Interviewer: What surface does this nanobody cover on its target, a serine protease from Tsukamurella?

The target sequence is MIVQPAGSAAMCQLGAILARGNGADQVRYAVVGKDCAAPVGTRIQDVDHKEDTLGTVAATVTGKDGAWSAVAVRLDDGAGFMLMSPPAVVRSGDDVGVHNTGETFRVSIDARGLLLLDGFSSPFGRSGASVFSTKGRLVGISAGTGSLAVPIAELIRTFAAMPGFDGVRLL

The starting nanobody is QVQLQESGGGLVQAGGSLRLSCAASGSSLEPDSMGWYRQAPGKQRELVAVISLFRFRYADSVKGRFTISRDNAKNTVYLQMDSLRPEDTAVYYCNALLWDGILTNYWGQGTQVTVSS

Computed backbone of the complex, before any changes:
């Protein structure tokens, strides 16, 4: 899903939805790509319907040693988002798809536990794309750097380590 | 050269149902979003429903009556229209948004929906 910070020409993808809390107290966060980096409080818009804001930048999420970054967007209450299938774990040698490519890529897992997608090239301004197993389950998001993708487990672990994000889970 | 093929329009009595479908072809790229717009005589084209990977939206006038769904493997979008009213009479257009370094909207030719009282 392509999104954009309000007042910016930058574009990125919304690749995952995380939640914290339960019932009426649930808070939802979109994970969007690093190309949408903006100050906390910036509105994030649907690129196709700019009048229809999705939420507000809450934080920048940075992986170990700066290997990847993404943006946490607190979603507006009552926003209609579809529930994703349970996440999948992939192994080296598995095939995955990246949203908007129409192609599959062979996975290798590096020493950091990050995904390298053989033959994938992250297009300019397209960080944060969902990565799916061949069965359509979410396995990660594209980092926006070369062929690198972030596994869902690493994304959740990194989010949960930040103040105010403890107990976050994939929605 | 993306092409959108609509089907499922026609004549129906008020309170009836129709199902529209639209298939995208001519590109290996997955559309970022697909949706439906409509245009009644003498009116401007309006959004009916749109679906992307994580989100769907409806015009207020169709909420609770229309349901959008998508088959990503086939690049096909569906609009289930229930409890149809005469004011739903319009030409319904399929739309797809593709991202390949440039955002491009593609449009179908339209399919007529006519709801008689």
């Amino acid at each position: 899903m392509i999104v954009q910070p309000a007042g910016s020409a930058a574009m990125c993808q919304l690749g995952a939805i995380l939640a914290r809390g339960n019932g009426a107290d649930q808070v939802r966060y979109a994970v969007v790509g690093k190309d949408c980096a903006a100050p906390v409080g910036t509105r994030i818009q649907d690129v196709d319907h700019k009048e229809d804001t999705l939420g507000t930048v809450a934080a920048t999420v940075t992986g170990k040693d700066g290997a990847w970054s993404a943006v946490a967007v607190r979603l507006d209450d009552g926003a209609g988002f579809m529930l994703m299938s349970p996440p999948a774990v992939v192994r080296s040698g598995d095939d995955v798809g990246v949203h908007n490519t129409g192609e599959t890529f062979r996975v290798s897992i590096d020493a950091r536990g990050l995904l390298l997608l053989d033959g994938f090239s992250s297009p300019f301004g397209r960080s944060g794309a969902s990565v799916f197993s061949t069965k359509g389950r979410l396995v990660g998001i594209s980092a926006g750097t070369g062929s690198l993708a972030v596994p869902i487990a690493e994304l959740i672990r990194t989010f949960a380590a930040m103040p105010g994000f403890d107990g976050v889970r994939l929605l | 050269q993306v092409q959108l093929q609509e089907s499922g329009g026609g004549l129906v009595q008020a309170g009836g149902s129709l199902r529209l479908s639209c298939a995208a072809s001519g590109s290996s790229l997955e559309p970022d979003s697909m949706g439906w717009y409509r245009q009644a005589p003498g009116k401007q084209r309006e959004l009916v429903a749109v679906i992307s990977l994580f989100r769907f939206r409806y015009a207020d006038s169709v909420k609770g009556r229309f349901t959008i769904s998508r088959d990503n493997a086939k690049n096909t979008v569906y609009l289930q229209m229930d409890s149809l009213r005469p004011e739903d009479t319009a030409v319904y257009y399929c739309n797809a948004l593709l991202w390949d370094g440039i955002l491009t909207n593609y449009w179908g030719q339209g399919t007529q929906v006519t709801v008689s009282s």

Designer: Numbering runs sequentially along each chain. CDR2 covers a largely nonpolar patch formed by target L14 to I17, F81, M82 and M84. CDR1 lies by target M1, I2 and T101, while CDR3 and the framework meet the target loop from V47 to H49. All structures and binding effects here are computed, not measured.

Interviewer: What is the expected outcome of F54M, relative to the starting parent?

Designer: Binding is likely impaired. In CDR2, F54 rests against target L14 to I17 and M84, and makes a backbone hydrogen bond with M82. The mutant has no reliable pose, so I can only infer that flexible methionine replaces the ring poorly here. The parent stays.

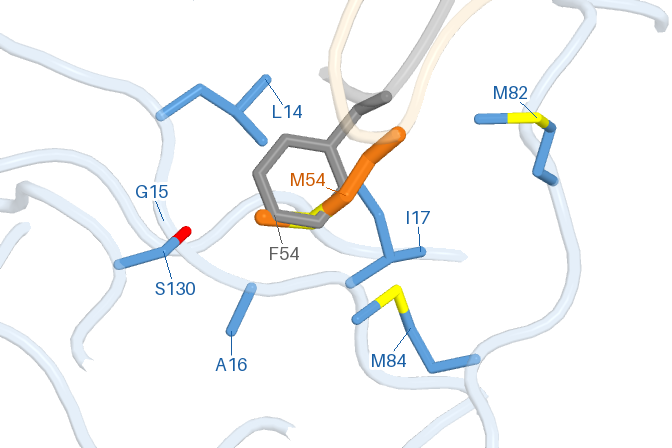
F54M near target L14 to I17 and M84, with the old side chain gray, the new one orange and target residues blue. Dashes in these pictures mark polar contacts in a single prediction; only those that persist from model to model count as bonds in the text.

Interviewer: Is the nanobody a worse binder after D32N+L53I+N105H?

Designer: No, it is predicted to bind better, and becomes the parent. In CDR3, H105 hydrogen-bonds to target D48, which asparagine only grazed. In CDR1, N32 keeps the bond to target I2's backbone but lets go of M1. I53 retains target H99 and trades F132 for M1. Binder E30 gains target G102, and binder L47 loses H49. The histidine bond may help, but no substitution is isolated.

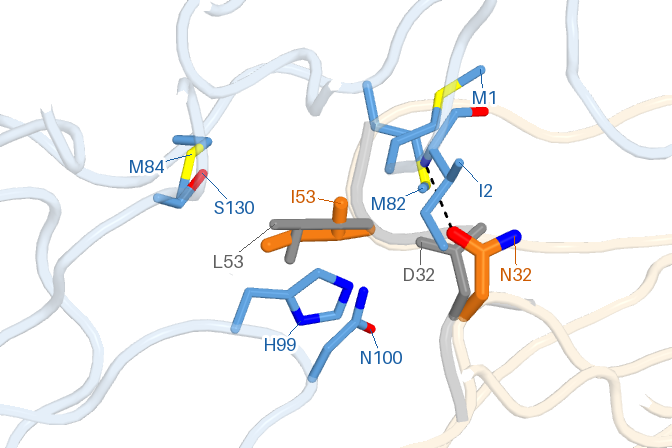
L53I and D32N near target M1, I2 and H99.

Interviewer: Your call on L29P+P31A+G101F: keep, cut or indifferent?

Designer: Cut; predicted binding falls sharply, with no dependable pose. In the parent, L29 touches target T101, P31 brushes H99 and N100, and CDR3's G101 has no lasting contact. Moving a proline and replacing a glycine may distort the loops.

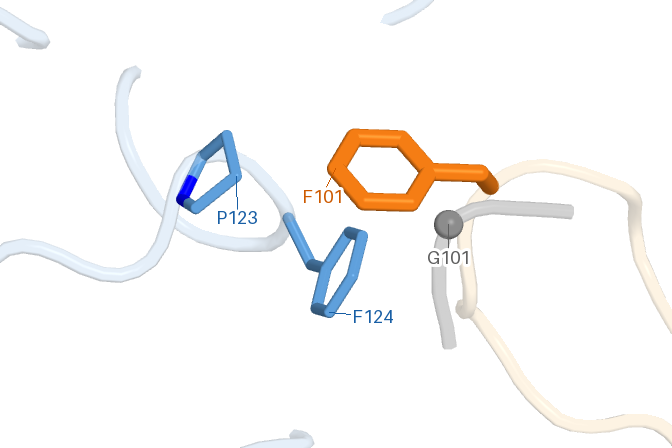
G101F near target P123 and F124, with the mutant laid onto the parent's pose.

Interviewer: How should I53F+R55Y+L103V compare with the parent?

Designer: Likely far weaker. The parent's I53 contacts target M1 and H99, R55 lies along M1, L54 and F81, and CDR3's L103 meets M11 and V47. The mutant cannot be placed with confidence, leaving the cause open.

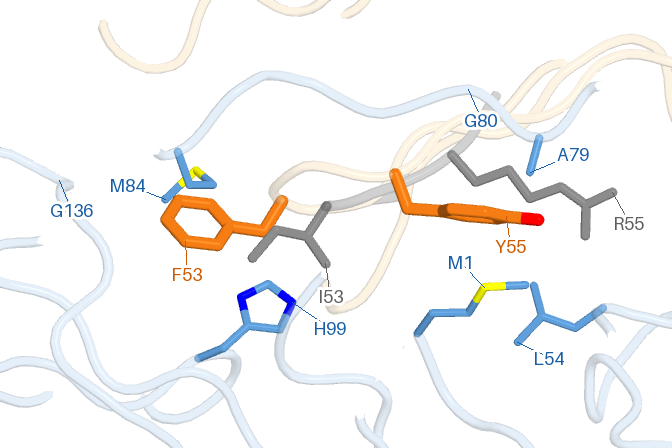
I53F and R55Y near target M1, L54 and H99.

Interviewer: Does I51P+I53L+D100N make a worse binder?

Designer: Yes, far worse by prediction, and its pose is uncertain. Leucine at 53 restores the starting residue, and D100 has no stable target contact. I suspect the proline, which replaces I51 against target M82 and removes a backbone hydrogen-bond donor from CDR2.

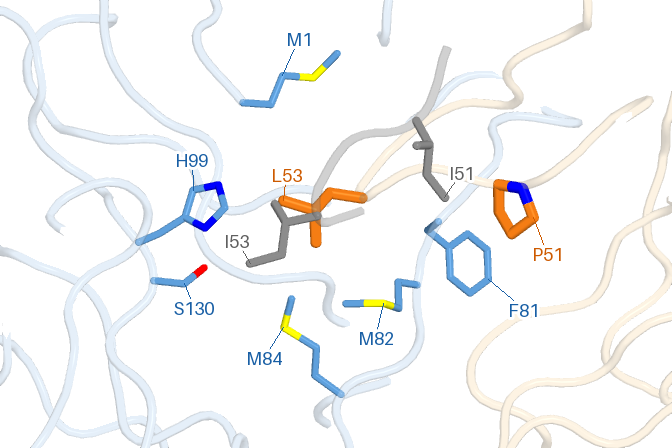
I53L and I51P near target M1, M82 and H99.

Interviewer: Keep or cut F54M on this parent?

Designer: Cut; modelled binding worsens. M54 holds target L14, G15, M84 and the M82 backbone bond, but loses M1, A16, I17 and F81. Binder E30 also loses target G102, and I53 loses M1. R55 gains a salt bridge to target D46, apparently too little to offset the thinner packing.

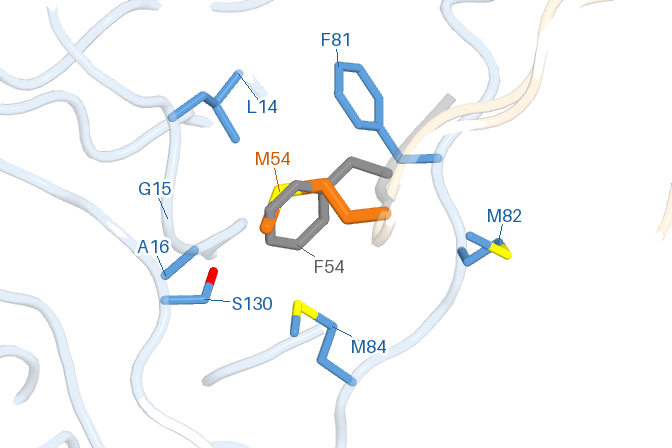
F54M near target L14, G15, A16 and M84.

Interviewer: What do you expect from R55P?

Designer: Binding is likely much impaired, and no convincing pose emerges. Proline cannot match arginine's reach across target M1, L54 and F81, and may bend the backbone beside binder F54.

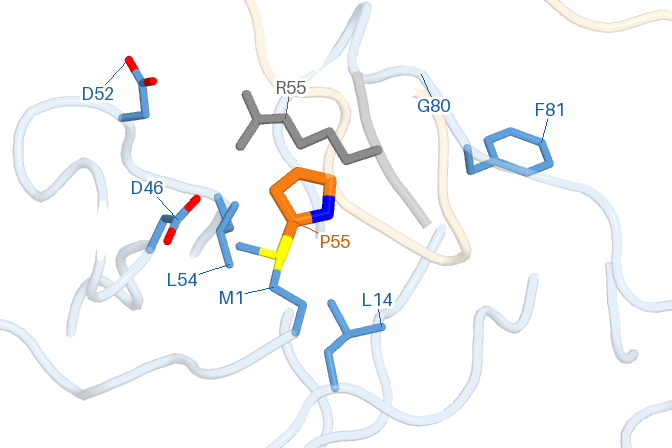
R55P near target M1, L54 and F81.

Interviewer: Is F54W+L97I+D100V worse than the parent?

Designer: Yes, predicted binding is much worse, although W54 adds target L138 and hydrogen bonds to S130 and L14's backbone, losing only F81. I97 still touches target D48, and V100 stays uninvolved. Binder N32 and V50 gain contacts, while E30 loses target N100 and G102. The larger ring might shift the binder, but the contacts don't clearly explain such a drop.

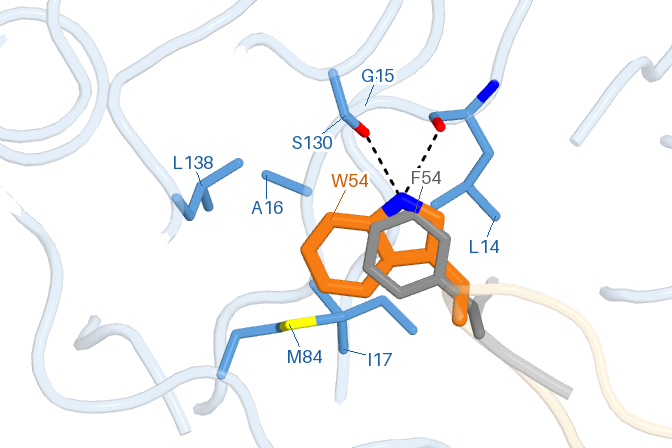
F54W near target L14, S130 and L138.

Interviewer: And your call on S28L+N32Y+V50Q?

Designer: Cut; computed binding drops steeply, with no trustworthy pose. S28 only skims target T101 and G102, and V50 skims H49. N32, however, bonds to target I2's backbone, where tyrosine may be too bulky.

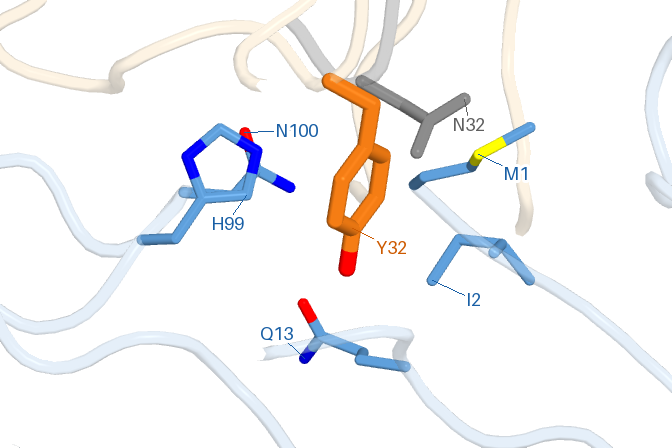
N32Y near target M1, I2 and N100.

Interviewer: What is the outlook for E30S+F54Y+L103I?

Designer: Likely far below the parent, with the pose unresolved. Serine may fall short of E30's contacts with target N100 and G102, tyrosine brings a hydroxyl into F54's mostly nonpolar pocket, and isoleucine changes the shape facing target M11 and V47. Any could contribute.

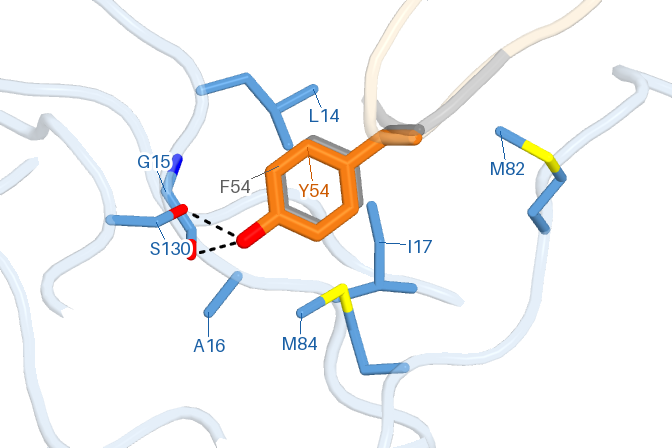
F54Y near target L14 to I17 and M84.

Interviewer: Does E30D weaken binding?

Designer: No, predicted binding improves, and this becomes the parent. D30 keeps target G102 and the bond to N100's backbone, and adds packing and a hydrogen bond with H99. The shorter side chain seems to place the same charge better against this loop. Binder L47 regains target H49, while L29 loses T101 and I53 loses M1.

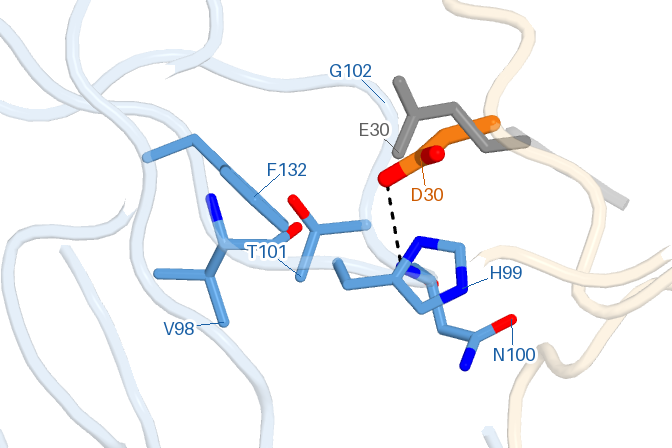
E30D near target H99, N100 and G102.

Interviewer: Keep or cut S28H+L29N+D30T?

Designer: Cut; modelled binding is far weaker. H28 turns serine's contact with target G102 into a backbone bond, N29 moves from grazing G102 to touching N100, and binder S33 bonds to target D48. But T30 merely touches H99, without aspartate's hydrogen bonds, a plausible source of the loss.

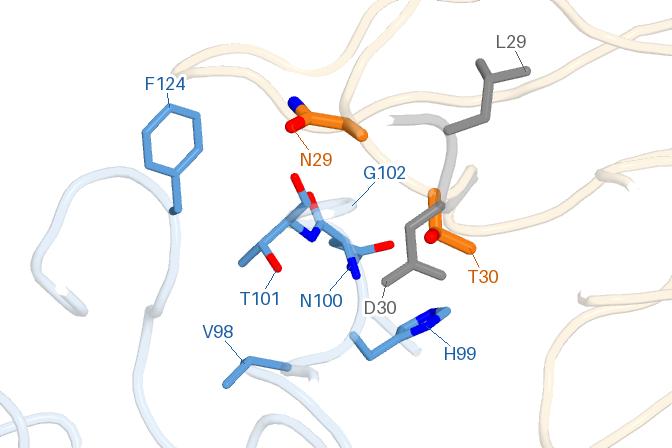
D30T and L29N near target H99, N100 and G102.

Interviewer: What is expected of S28H+N32F+F54L?

Designer: Probably much poorer binding, and no firm pose. S28 sits against target G102 in the parent. Phenylalanine cannot copy N32's side-chain bond to target I2, and leucine may fit the pocket by target L14 to I17 less well than F54.

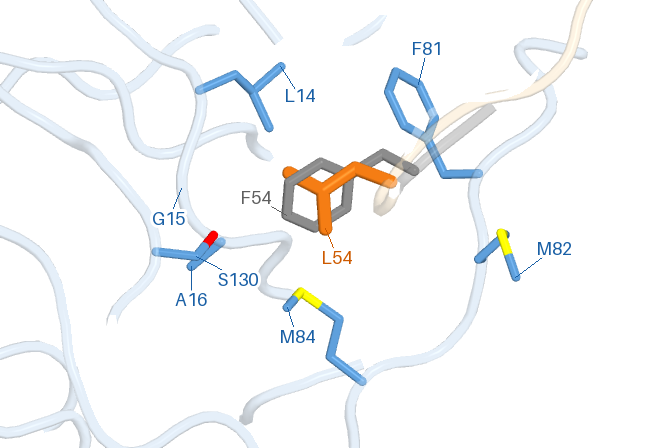
F54L near target L14, A16 and M84.

Interviewer: Is N32Y+S52M+I53M a worse binder?

Designer: Yes, much worse in the prediction, without a settled pose. N32 and S52 sit against target I2 and M1 respectively, so enlarging both may crowd that end of the chain. I53's fit with target H99 and F132 is also at stake.

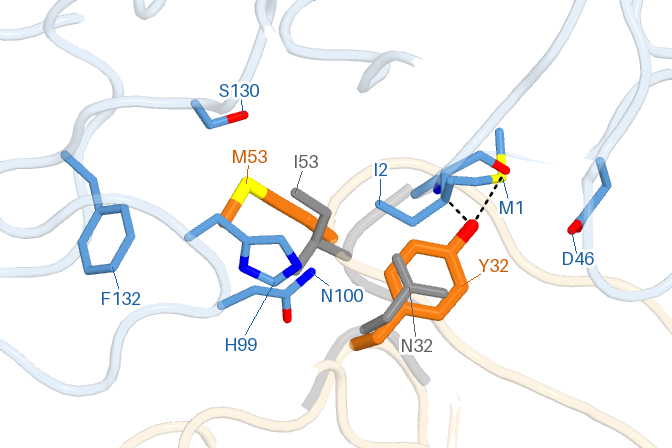
N32Y and I53M near target M1, I2, H99 and F132.

Interviewer: Your verdict on D30S+S52V+F56Y?

Designer: Cut; expected binding falls a long way, and the placement is unreliable. Serine removes the carboxylate that bonds to target H99 and N100. Valine adds bulk by target M1, and tyrosine adds polarity by M82, so the cause remains ambiguous.

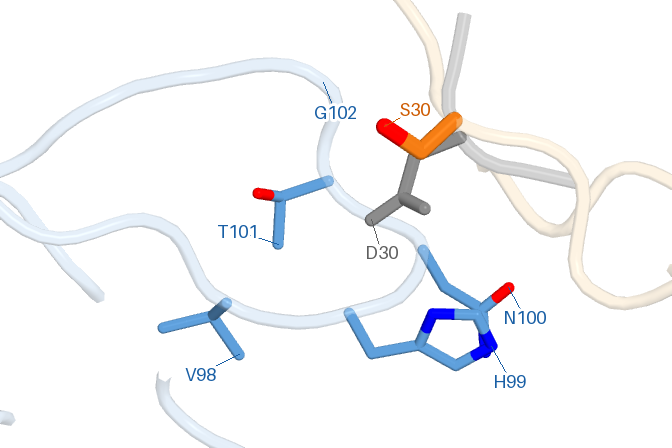
D30S near target H99, N100 and G102.

Interviewer: How should L29F+F54M+R55Y fare against the parent?

Designer: Binding is likely improved, so all three carry forward. F29 makes no steady contact where leucine grazed target G102. M54 loses target M1 but keeps L14 to I17, M84 and the M82 backbone bond. Y55 retains target M1 and L54, exchanging F81 and a D52 salt bridge for A79. Binder D30 and P31 gain bonds to target G102 and H99, N32 gains M1, and R57 loses its bridge to E51. F54M alone was predicted to hurt earlier parents, and R55Y appeared in a much weaker mutant, so their effects seem to depend on their neighbours.

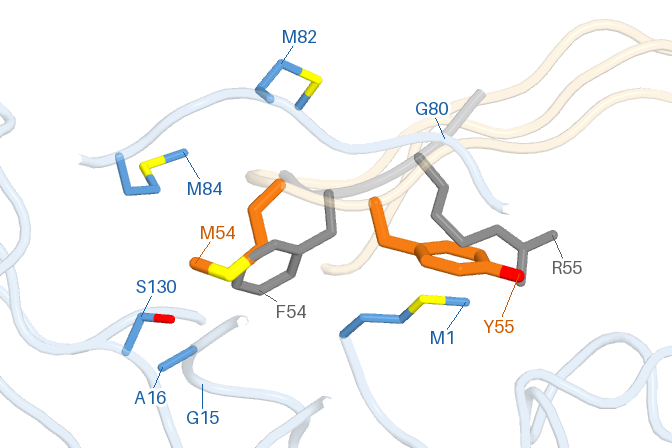
F54M and R55Y near target M1, G15, A16 and M84.

Interviewer: Which design is best overall?

Designer: That mutant, which carries L29F+E30D+D32N+L53I+F54M+R55Y+N105H. It has a confidently modelled interface and is predicted to bind far better than the start.

Its sequence is QVQLQESGGGLVQAGGSLRLSCAASGSSFDPNSMGWYRQAPGKQRELVAVISIMYFRYADSVKGRFTISRDNAKNTVYLQMDSLRPEDTAVYYCNALLWDGILTHYWGQGTQVTVSS

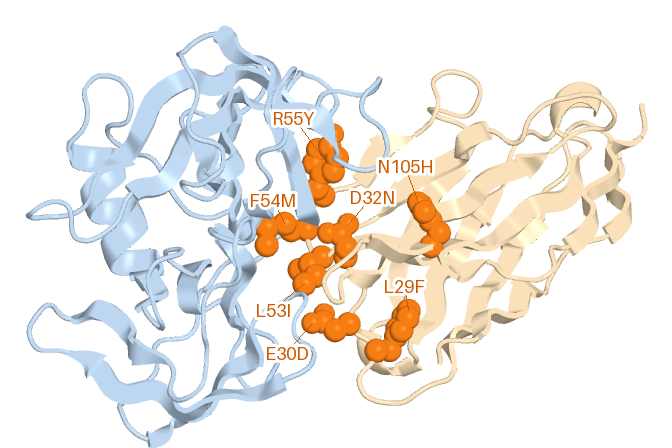
The final complex, with the target pale blue, the binder pale orange and side chains that differ from the start as orange spheres.

Interviewer: What does this target want from a binder?

Designer: The predictions favor a nonpolar CDR2 core. Position 54 fills the pocket by target L14 to I17 and M84, using phenylalanine, or methionine when accompanied by F29 and Y55. Binder I51 and F56 cover target M82, I53 meets H99 and F132, and a long or aromatic residue at 55 spans M1 and L54.

Around that core, they favor compact polar residues: aspartate at 30 for target H99 to G102, the best-isolated gain, and asparagine at 32 for I2. Binder H105 bonds to target D48, R57 pairs with D46 and D52, Y37 and L47 meet H49, and W99 covers I2, M11 and R126.

They disfavor proline at 55. With less certainty, because these substitutions come in groups, they also argue against proline at 51, aromatics at 32, larger residues at 52, serine or threonine at 30, and tryptophan, tyrosine or leucine at 54.